# Designing a minibinder for a Knr4/Smi1-like domain

The target is a Knr4/Smi1-like domain-containing protein from Capnocytophaga.

Target sequence: MNTHFLKEIENKLNITFPESYKKLMSEFESFCVLEYREKEIDIRNINRLSSSIDTKSGLQEWQYLQQWTQDNTHKQPKPELVKRNDSSETLPRERVANGFLFADGSDGVRLYFDIQDNMSVWEYWLDEGSVGKIANSFDELLSKSEIVEQE

Starting minibinder: QLPLTFEEELSLAEVERLRAMLEEIAAQPATAGTEERYERVLRVYERKRDRFEKAVAKRQARAQ

Computed backbone of the complex, before any changes:
């Protein structure tokens, strides 16, 4: 069981991960695939979360949205607001950037915990640059999912 | 043609790790347990490989 990394993040950010997430992360090492509303979600393992995102930033893969919202290769000025795909509202870019990325969905979708919204589960659509809330908690996400592959 | 992005490099490394896992399982004595594990890992390997290839192809198509 290799949960020391998550505890380090809890201390660093002064947060508490959902207990169901910590339990799930203790139950696999290589892969965990959920099926949620007929779509597959790949929960990132500890190796992936802790991997460096590049050689310069000092960021790890769980901080991916911090780098992605600052993408300098194709977009010059970064909007201070991020569009929602589930309402007419927007979110501050910083709130999205500080999200904890924990999983990958299909078609360039990333799943993250929104720390400012009590670790609710959100999706970031990389191609659209938009976000949406898909579950109020990791418990809700799990209750509506099936674990289809786990190792 | 285009070099991989950092995320694509990590995704490729994950695909290669799964392939290495398949090779490790295949080197063990064949039992119902190792064969079931092999099939499970193979399904995930193929899915991640296909996602990786699709993502790279999509990015390359956009760059032309």
């Amino acid at each position: 069981m290799n949960t020391h990394f998550l505890k380090e993040i809890e201390n660093k950010l002064n947060i508490t991960f959902p207990e169901s997430y910590k339990k799930l992360m203790s139950e696999f090492e290589s892969f965990c695939v959920l099926e949620y509303r007929e779509k597959e979600i790949d929960i990132r393992n500890i190796n992936r979360l802790s991997s460096s995102i590049d050689t310069k930033s000092g960021l790890q893969e769980w901080q991916y949205l911090q780098q992605w919202t600052q993408d300098n290769t194709h977009k010059q000025p970064k909007p201070e607001l991020v569009k929602r795909n589930d309402s007419s509202e927007t979110l501050p870019r910083e709130r999205v950037a500080n999200g904890f990325l924990f999983a990958d969905g299909s078609d360039g979708v990333r799943l993250y915990f929104d720390i400012q919204d009590n670790m609710s589960v959100w999706e970031y659509w990389l191609d659209e640059g938009s976000v949406g809330k898909i579950a109020n908690s990791f418990d809700e996400l799990l209750s509506k999912s099936e674990i289809v592959e786990q190792e | 043609q285009l070099p991989l992005t950092f995320e694509e490099e990590l995704s490729l490394a994950e695909v290669e790790r799964l392939r290495a896992m398949l090779e490790e399982i295949a080197a063990q004595p064949a039992t119902a347990g190792t064969e079931e594990r092999y099939e499970r890992v193979l399904r995930v390997y193929e899915r991640k490989r296909d996602r990786f290839e699709k993502a790279v192809a999509k990015r390359q198509a956009r760059a032309q």

All structures and binding effects described here are predicted by computer, not measured at the bench.

## Round 1: p.Arg37Met

Arg37, in the binder's second helix, packs against target Glu151 and forms a salt bridge with it. With p.Arg37Met in place, predicted binding falls relative to the reference, the best design so far, which here is the starting sequence.

Methionine still rests on Glu151 but has no charge to pair with it, so the missing salt bridge probably explains the loss. The change is dropped.

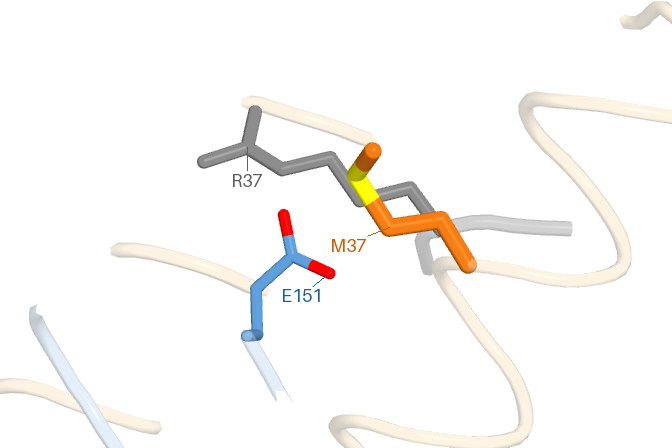
Binder p.Arg37Met beside target Glu151, with the old side chain in gray, the new one in orange and the target residue in blue. Dashes in these pictures mark polar contacts in a single prediction; a bond that most other predictions lack is treated as absent in the text.

## Round 2: p.Phe6Tyr

Phe6, in the binder's first helix, lies against the target loop residues Ile53 and Asp54. Computed for p.Phe6Tyr: weaker binding to the target.

Tyrosine hydrogen-bonds to target Glu61 and the Ile53 backbone, and keeps the packing on Ile53 but not on Asp54. Polar groups must shed water to pair up, so the new bonds may not repay their cost. Phe6 stays.

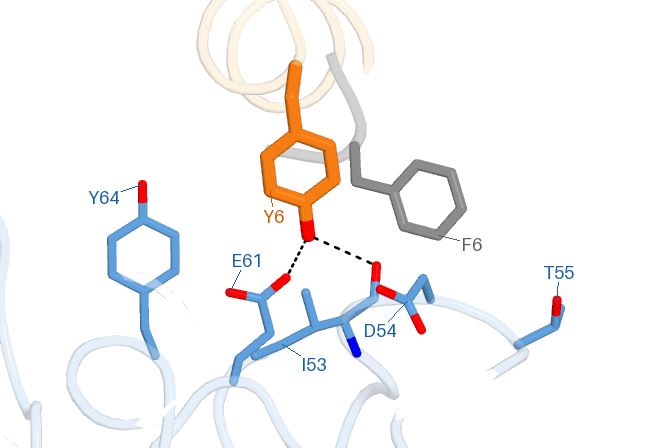
Binder p.Phe6Tyr with target Ile53, Asp54, Glu61 and Tyr64.

## Round 3: p.Arg40Glu and p.Arg51Met

Both positions are in the binder's second helix. Arg40 leans on target Phe31 and pairs with Glu151. Arg51 bridges to target Asp42, hydrogen-bonds to the Glu40 backbone and packs against Ser106. Model output for the pair: greatly impaired binding to the target.

No reliable bound arrangement emerges. Removing positive charge from a helix that faces acidic residues is a plausible cause, although the two effects cannot be separated. Neither change is kept.

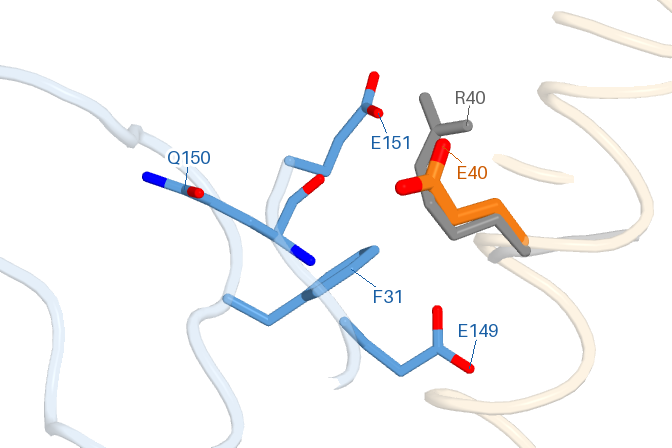
Binder p.Arg40Glu, overlaid on the reference pose, near target Phe31, Glu149 and Glu151.

## Round 4: p.Met21Phe and p.Arg37Asp

Met21, in the binder's first helix, only grazes target Ser30 and Glu151, while Arg37 pairs with Glu151. If the binder takes on both changes, its engagement with the target will likely be severely impaired.

The variant cannot be placed on the target with confidence. Aspartate may repel Glu151, and a rigid phenyl ring may fit poorly where flexible methionine sat. The reference stands.

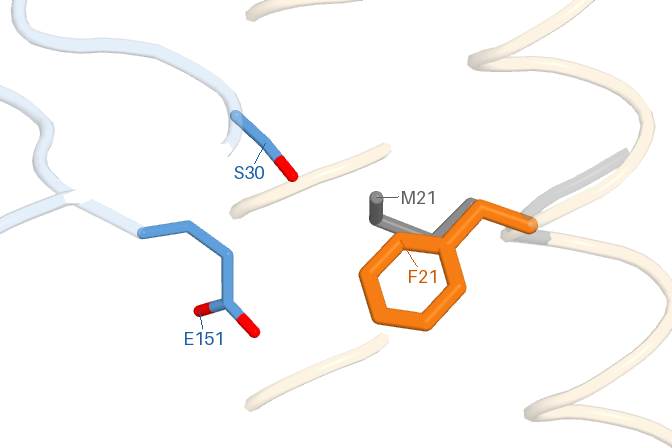
Binder p.Met21Phe, superimposed on the reference pose, with target Ser30 and Glu151.

## Round 5: p.Glu7Lys and p.Arg47Phe

Glu7, in the binder's first helix, bridges to target Arg44 and Arg110 and both packs against and hydrogen-bonds to Tyr64, though it also lies near the like-charged Asp104. Arg47, in the second helix, rests on target Val33 and Glu40 and pairs with the latter. With both changes in place, predicted binding falls steeply.

The binding pose becomes uncertain. Lysine would face a basic patch and phenylalanine cannot form a salt bridge, so either could be responsible. Both are discarded.

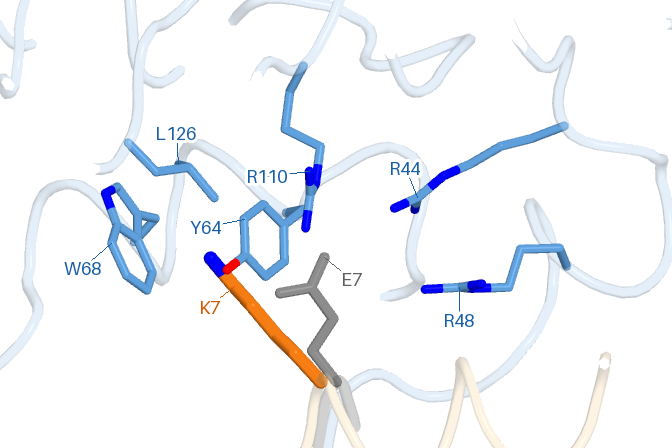
Binder p.Glu7Lys, laid over the reference pose, among target Arg44, Arg48, Tyr64 and Arg110.

## Round 6: p.Arg37Ala and p.Arg51Met

These binder arginines form salt bridges at separate sites, Arg37 with target Glu151 and Arg51 with target Asp42. Computed for the pair: much weaker binding to the target.

No dependable pose is found. Losing charged anchors at both sites probably leaves the second helix poorly held, but the share of each is unknown. The reference is unchanged.

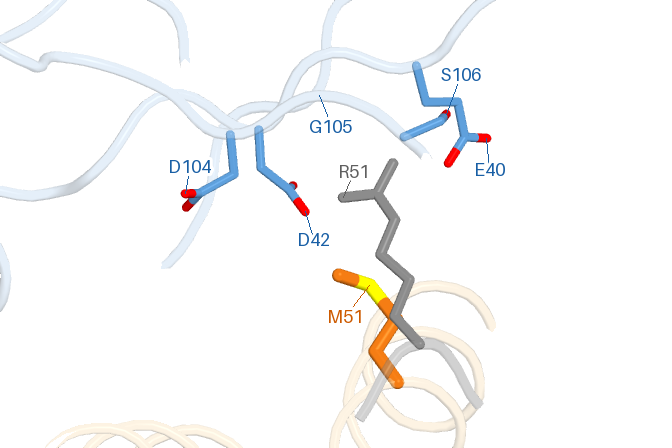
Binder p.Arg51Met with target Glu40, Asp42 and Ser106.

## Round 7: p.Arg51Lys

Binder Arg51 contacts target Asp42, Ser106 and the backbone of Glu40. Model output for p.Arg51Lys: improved binding to the target.

In this model lysine merely brushes target Gly105, so the contacts do not explain the gain. Unlike methionine, it keeps a positive charge in an acidic neighborhood, and its slimmer tip may be easier to accommodate than arginine's. The Lys51 design becomes the reference.

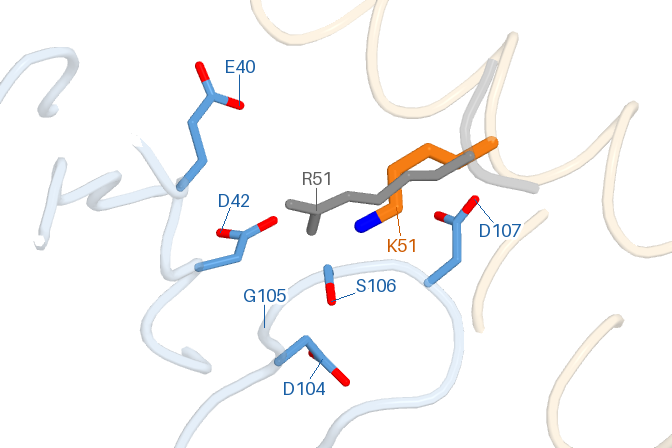
Binder p.Arg51Lys with target Glu40, Asp42, Gly105 and Ser106.

## Round 8: p.Phe6His and p.Ala55Lys

Binder Phe6 now lies against target Ser52, Ile53 and Asp54. Ala55, in the second helix, makes no lasting contact. If the binder takes on these changes, its engagement with the target will likely be impaired.

Histidine packs against Ile53 and Asp54 and hydrogen-bonds to the Ser52 and Ile53 backbones. Lys55 comes close to target Arg110, which may repel it, and binder Glu7 loses a salt bridge to target Arg48. Neither change is carried forward.

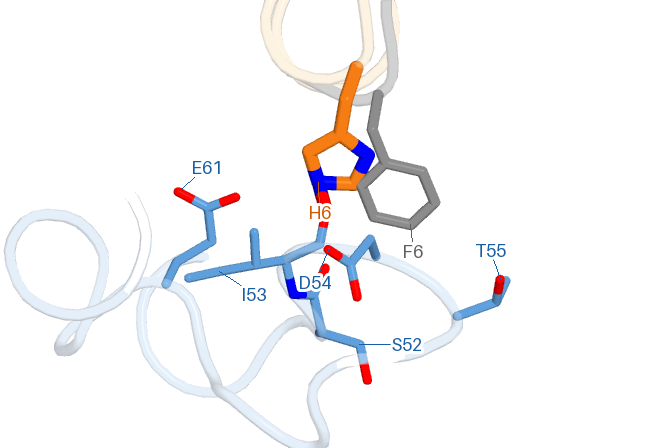
Binder p.Phe6His beside target Ser52, Ile53 and Asp54.

## Round 9: p.Phe6His

Here Phe6, with its packing along the target's Ser52 to Asp54 loop, is the only binder residue replaced. With p.Phe6His in place, predicted binding falls.

Histidine makes the same backbone hydrogen bonds as in round 8, so Lys55 is not needed for a loss. As with tyrosine, a more polar ring seems, on its own, a poor trade for phenylalanine's hydrophobic surface. The reference keeps Phe6.

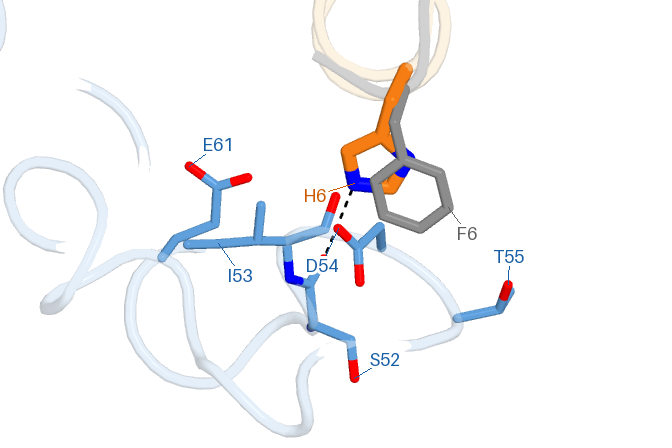
Binder p.Phe6His with target Ser52, Ile53, Asp54 and Glu61.

## Round 10: p.Arg37Glu and p.Arg47Val

Binder Arg37 packs and pairs with target Glu151, and binder Arg47 does the same with target Glu40. Computed for the two changes together: far weaker binding to the target.

The model settles on no trustworthy complex. Glutamate would put like charges together, and valine is short and uncharged. Harm at position 37 would agree with round 1, but the valine's contribution is unresolved. Both arginines stay.

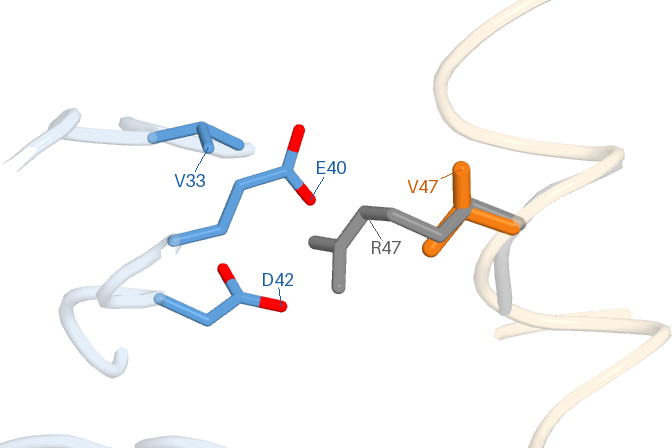
Binder p.Arg47Val, overlaid on the reference pose, near target Val33, Glu40 and Asp42.

## Round 11: p.Lys54Glu

Lys54, in the binder's second helix, forms a salt bridge with target Asp107. Model output for p.Lys54Glu: impaired binding to the target.

Glutamate finds no stable partner, and binder Phe6 also loses its packing against target Ser52. The charge reversal probably costs a useful attraction to the acidic surface. Lys54 is retained.

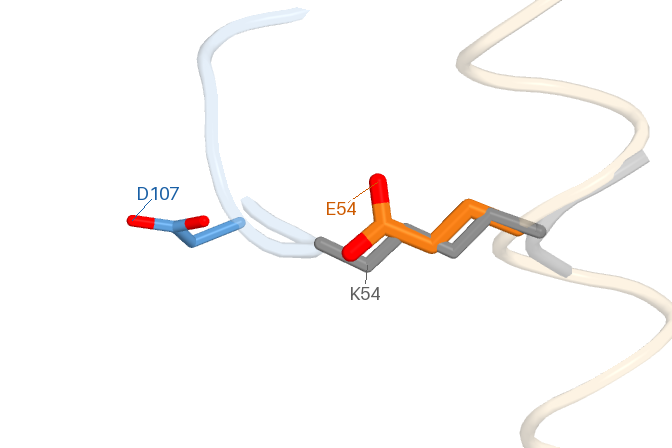
Binder p.Lys54Glu and target Asp107.

## Round 12: p.Phe6His and p.Ser11Asp

Binder Phe6 rests on target Ser52, Ile53 and Asp54, while Ser11, further along the first helix, makes only faint contact with target Arg48. If the binder takes on both changes, its engagement with the target will likely be enhanced.

His6 makes its familiar loop contacts, and Asp11 forms a salt bridge with Arg48, which binder Glu14 gives up. Binder Arg17 gains a hydrogen bond to the target Ser30 backbone, and binder Arg47 regains packing on Val33.

Because histidine alone lowers predicted binding in round 9, the comparison points to Asp11 as the source of the gain, probably through charge pairing. Both changes enter the reference.

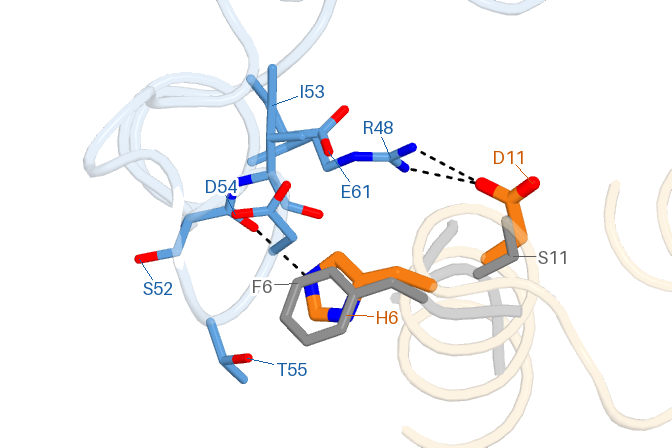
Binder p.Phe6His and p.Ser11Asp with target Arg48, Ser52, Ile53 and Asp54.

## Round 13: p.Lys48Leu

Lys48, in the binder's second helix, pairs with target Asp42 in the starting design but by now scarcely reaches it. With p.Lys48Leu in place, predicted binding rises.

Leucine touches Asp42 just as lightly. Binder His6 loses its hydrogen bond to the target Ser52 backbone, and binder Arg47 loses its Val33 packing and its salt bridge with Glu40. These contacts do not account for the gain, though leucine's preference for helices may help. Leu48 joins the reference.

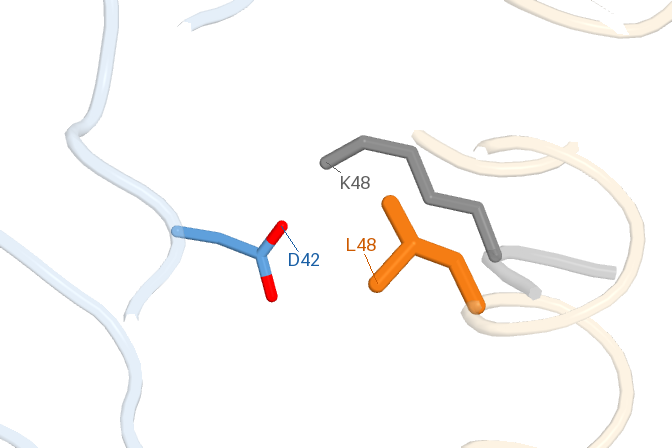
Binder p.Lys48Leu next to target Asp42.

## Round 14: p.Leu10Glu and p.Val41Lys

Leu10, in the binder's first helix, packs against target Glu61, and Val41, in the second, against target Phe31. Computed for the pair: much weaker binding to the target.

No convincing docked arrangement remains. Glutamate could repel Glu61, and lysine would bring a charge into a hydrophobic contact. Either might disrupt the interface, and both are rejected.

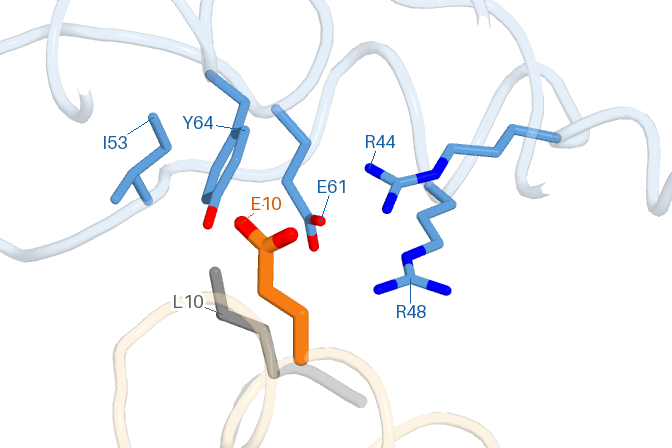
Binder p.Leu10Glu, superimposed on the reference pose, near target Arg48, Ile53 and Glu61.

## Round 15: p.Arg40Tyr

Binder Arg40 both lies against target Phe31 and pairs with target Glu151. Model output for p.Arg40Tyr: severely impaired binding to the target.

This single change is enough to leave the pose in doubt. Arginine probably suits the site because it offers a flexible packing surface with a positive tip, a combination that tyrosine lacks, as does the glutamate of round 3. Arg40 stays.

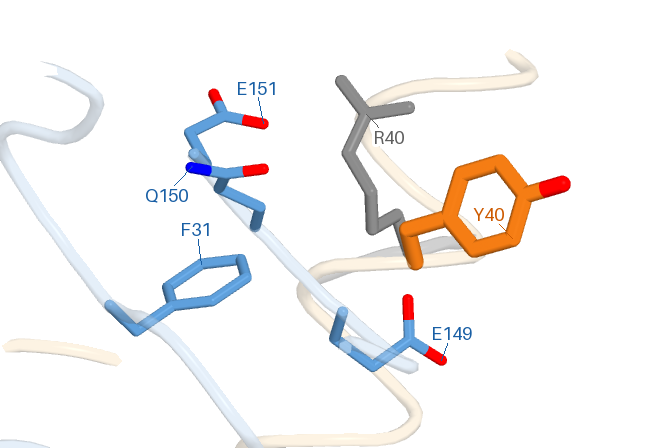
Binder p.Arg40Tyr, laid over the reference pose, with target Phe31, Glu149 and Glu151.

## Round 16: p.Leu10Ala

Binder Leu10 sits against target Glu61. If the binder takes on p.Leu10Ala, its engagement with the target will likely be roughly preserved.

Alanine gives up that packing and only skims target Arg48, which suggests that leucine's bulk contributes little. The loss in round 14 therefore more likely reflects the added charge at position 10, the change at position 41, or both. The reference keeps Leu10.

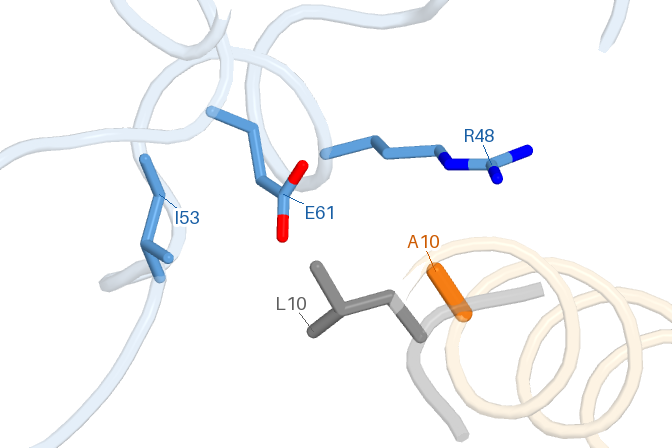
Binder p.Leu10Ala with target Arg48, Ile53 and Glu61.

## Round 17: p.Asp11Ser

Binder Asp11 now bridges to target Arg48 and Arg110, despite lying near the like-charged Asp104. With p.Asp11Ser in place, predicted binding falls.

Serine holds no consistent contact. Binder His6 recovers its hydrogen bond to the target Ser52 backbone, while binder Glu7 sits close to target Asp104. This reversal supports the inference from round 12 that the negative charge at position 11 is useful. Asp11 is retained.

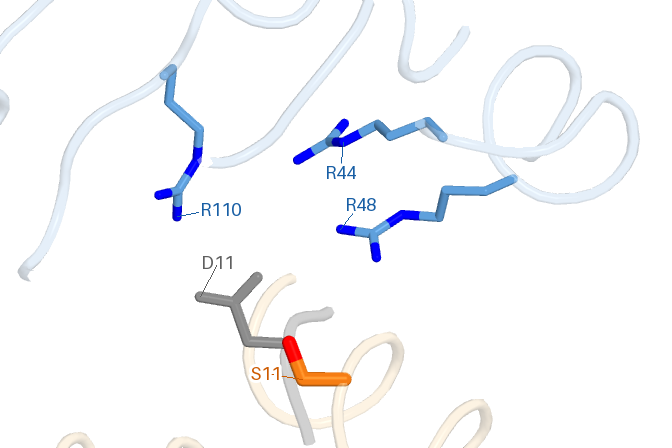
Binder p.Asp11Ser with target Arg44, Arg48 and Arg110.

## The resulting design

The best design overall is the one from round 13, carrying p.Phe6His, p.Ser11Asp, p.Lys48Leu and p.Arg51Lys. It is predicted to bind far better than the starting design, and its interface is modelled with confidence.

Final sequence: QLPLTHEEELDLAEVERLRAMLEEIAAQPATAGTEERYERVLRVYERLRDKFEKAVAKRQARAQ

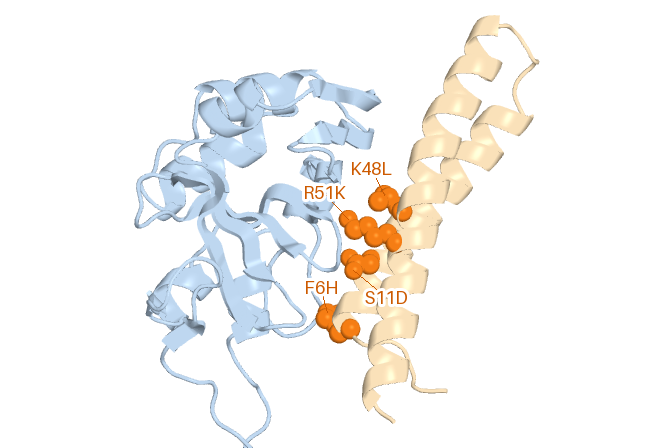
The whole final complex, with the target in pale blue, the binder in pale orange and the side chains that differ from the start as orange spheres.

## What this target wants from a binder

The predictions favor a second helix that presents positive charge to the target's acidic residues. Arg37 and Arg40, both paired with target Glu151, have direct support from single changes, as does Lys54 in an earlier reference. In the final model, binder Arg43 pairs with target Glu149, Arg47 and Lys51 with Asp42, and Lys58 and Arg62 with Asp127. Lysine is preferred to arginine at position 51, where it also hydrogen-bonds to the target Gly105 backbone. The marginal Lys48 is an exception, with leucine favored instead.

On the first helix, the predictions favor an acidic residue at position 11, facing target Arg48 and Arg110, with binder Glu7 nearby on target Tyr64. Binder Leu18, Val41 and Val44 supply hydrophobic packing around target Phe31, though none is tested alone. Position 10 tolerates either leucine or alanine. His6 is carried along with Asp11 and shows no benefit of its own.

The predictions argue against removing or reversing the charges that face Glu151, and against trading hydrophobic packing at position 6 for hydrogen bonds alone. With less certainty, since the evidence comes from paired changes, they also discourage lysine at positions 7, 41 and 55 and glutamate at position 10.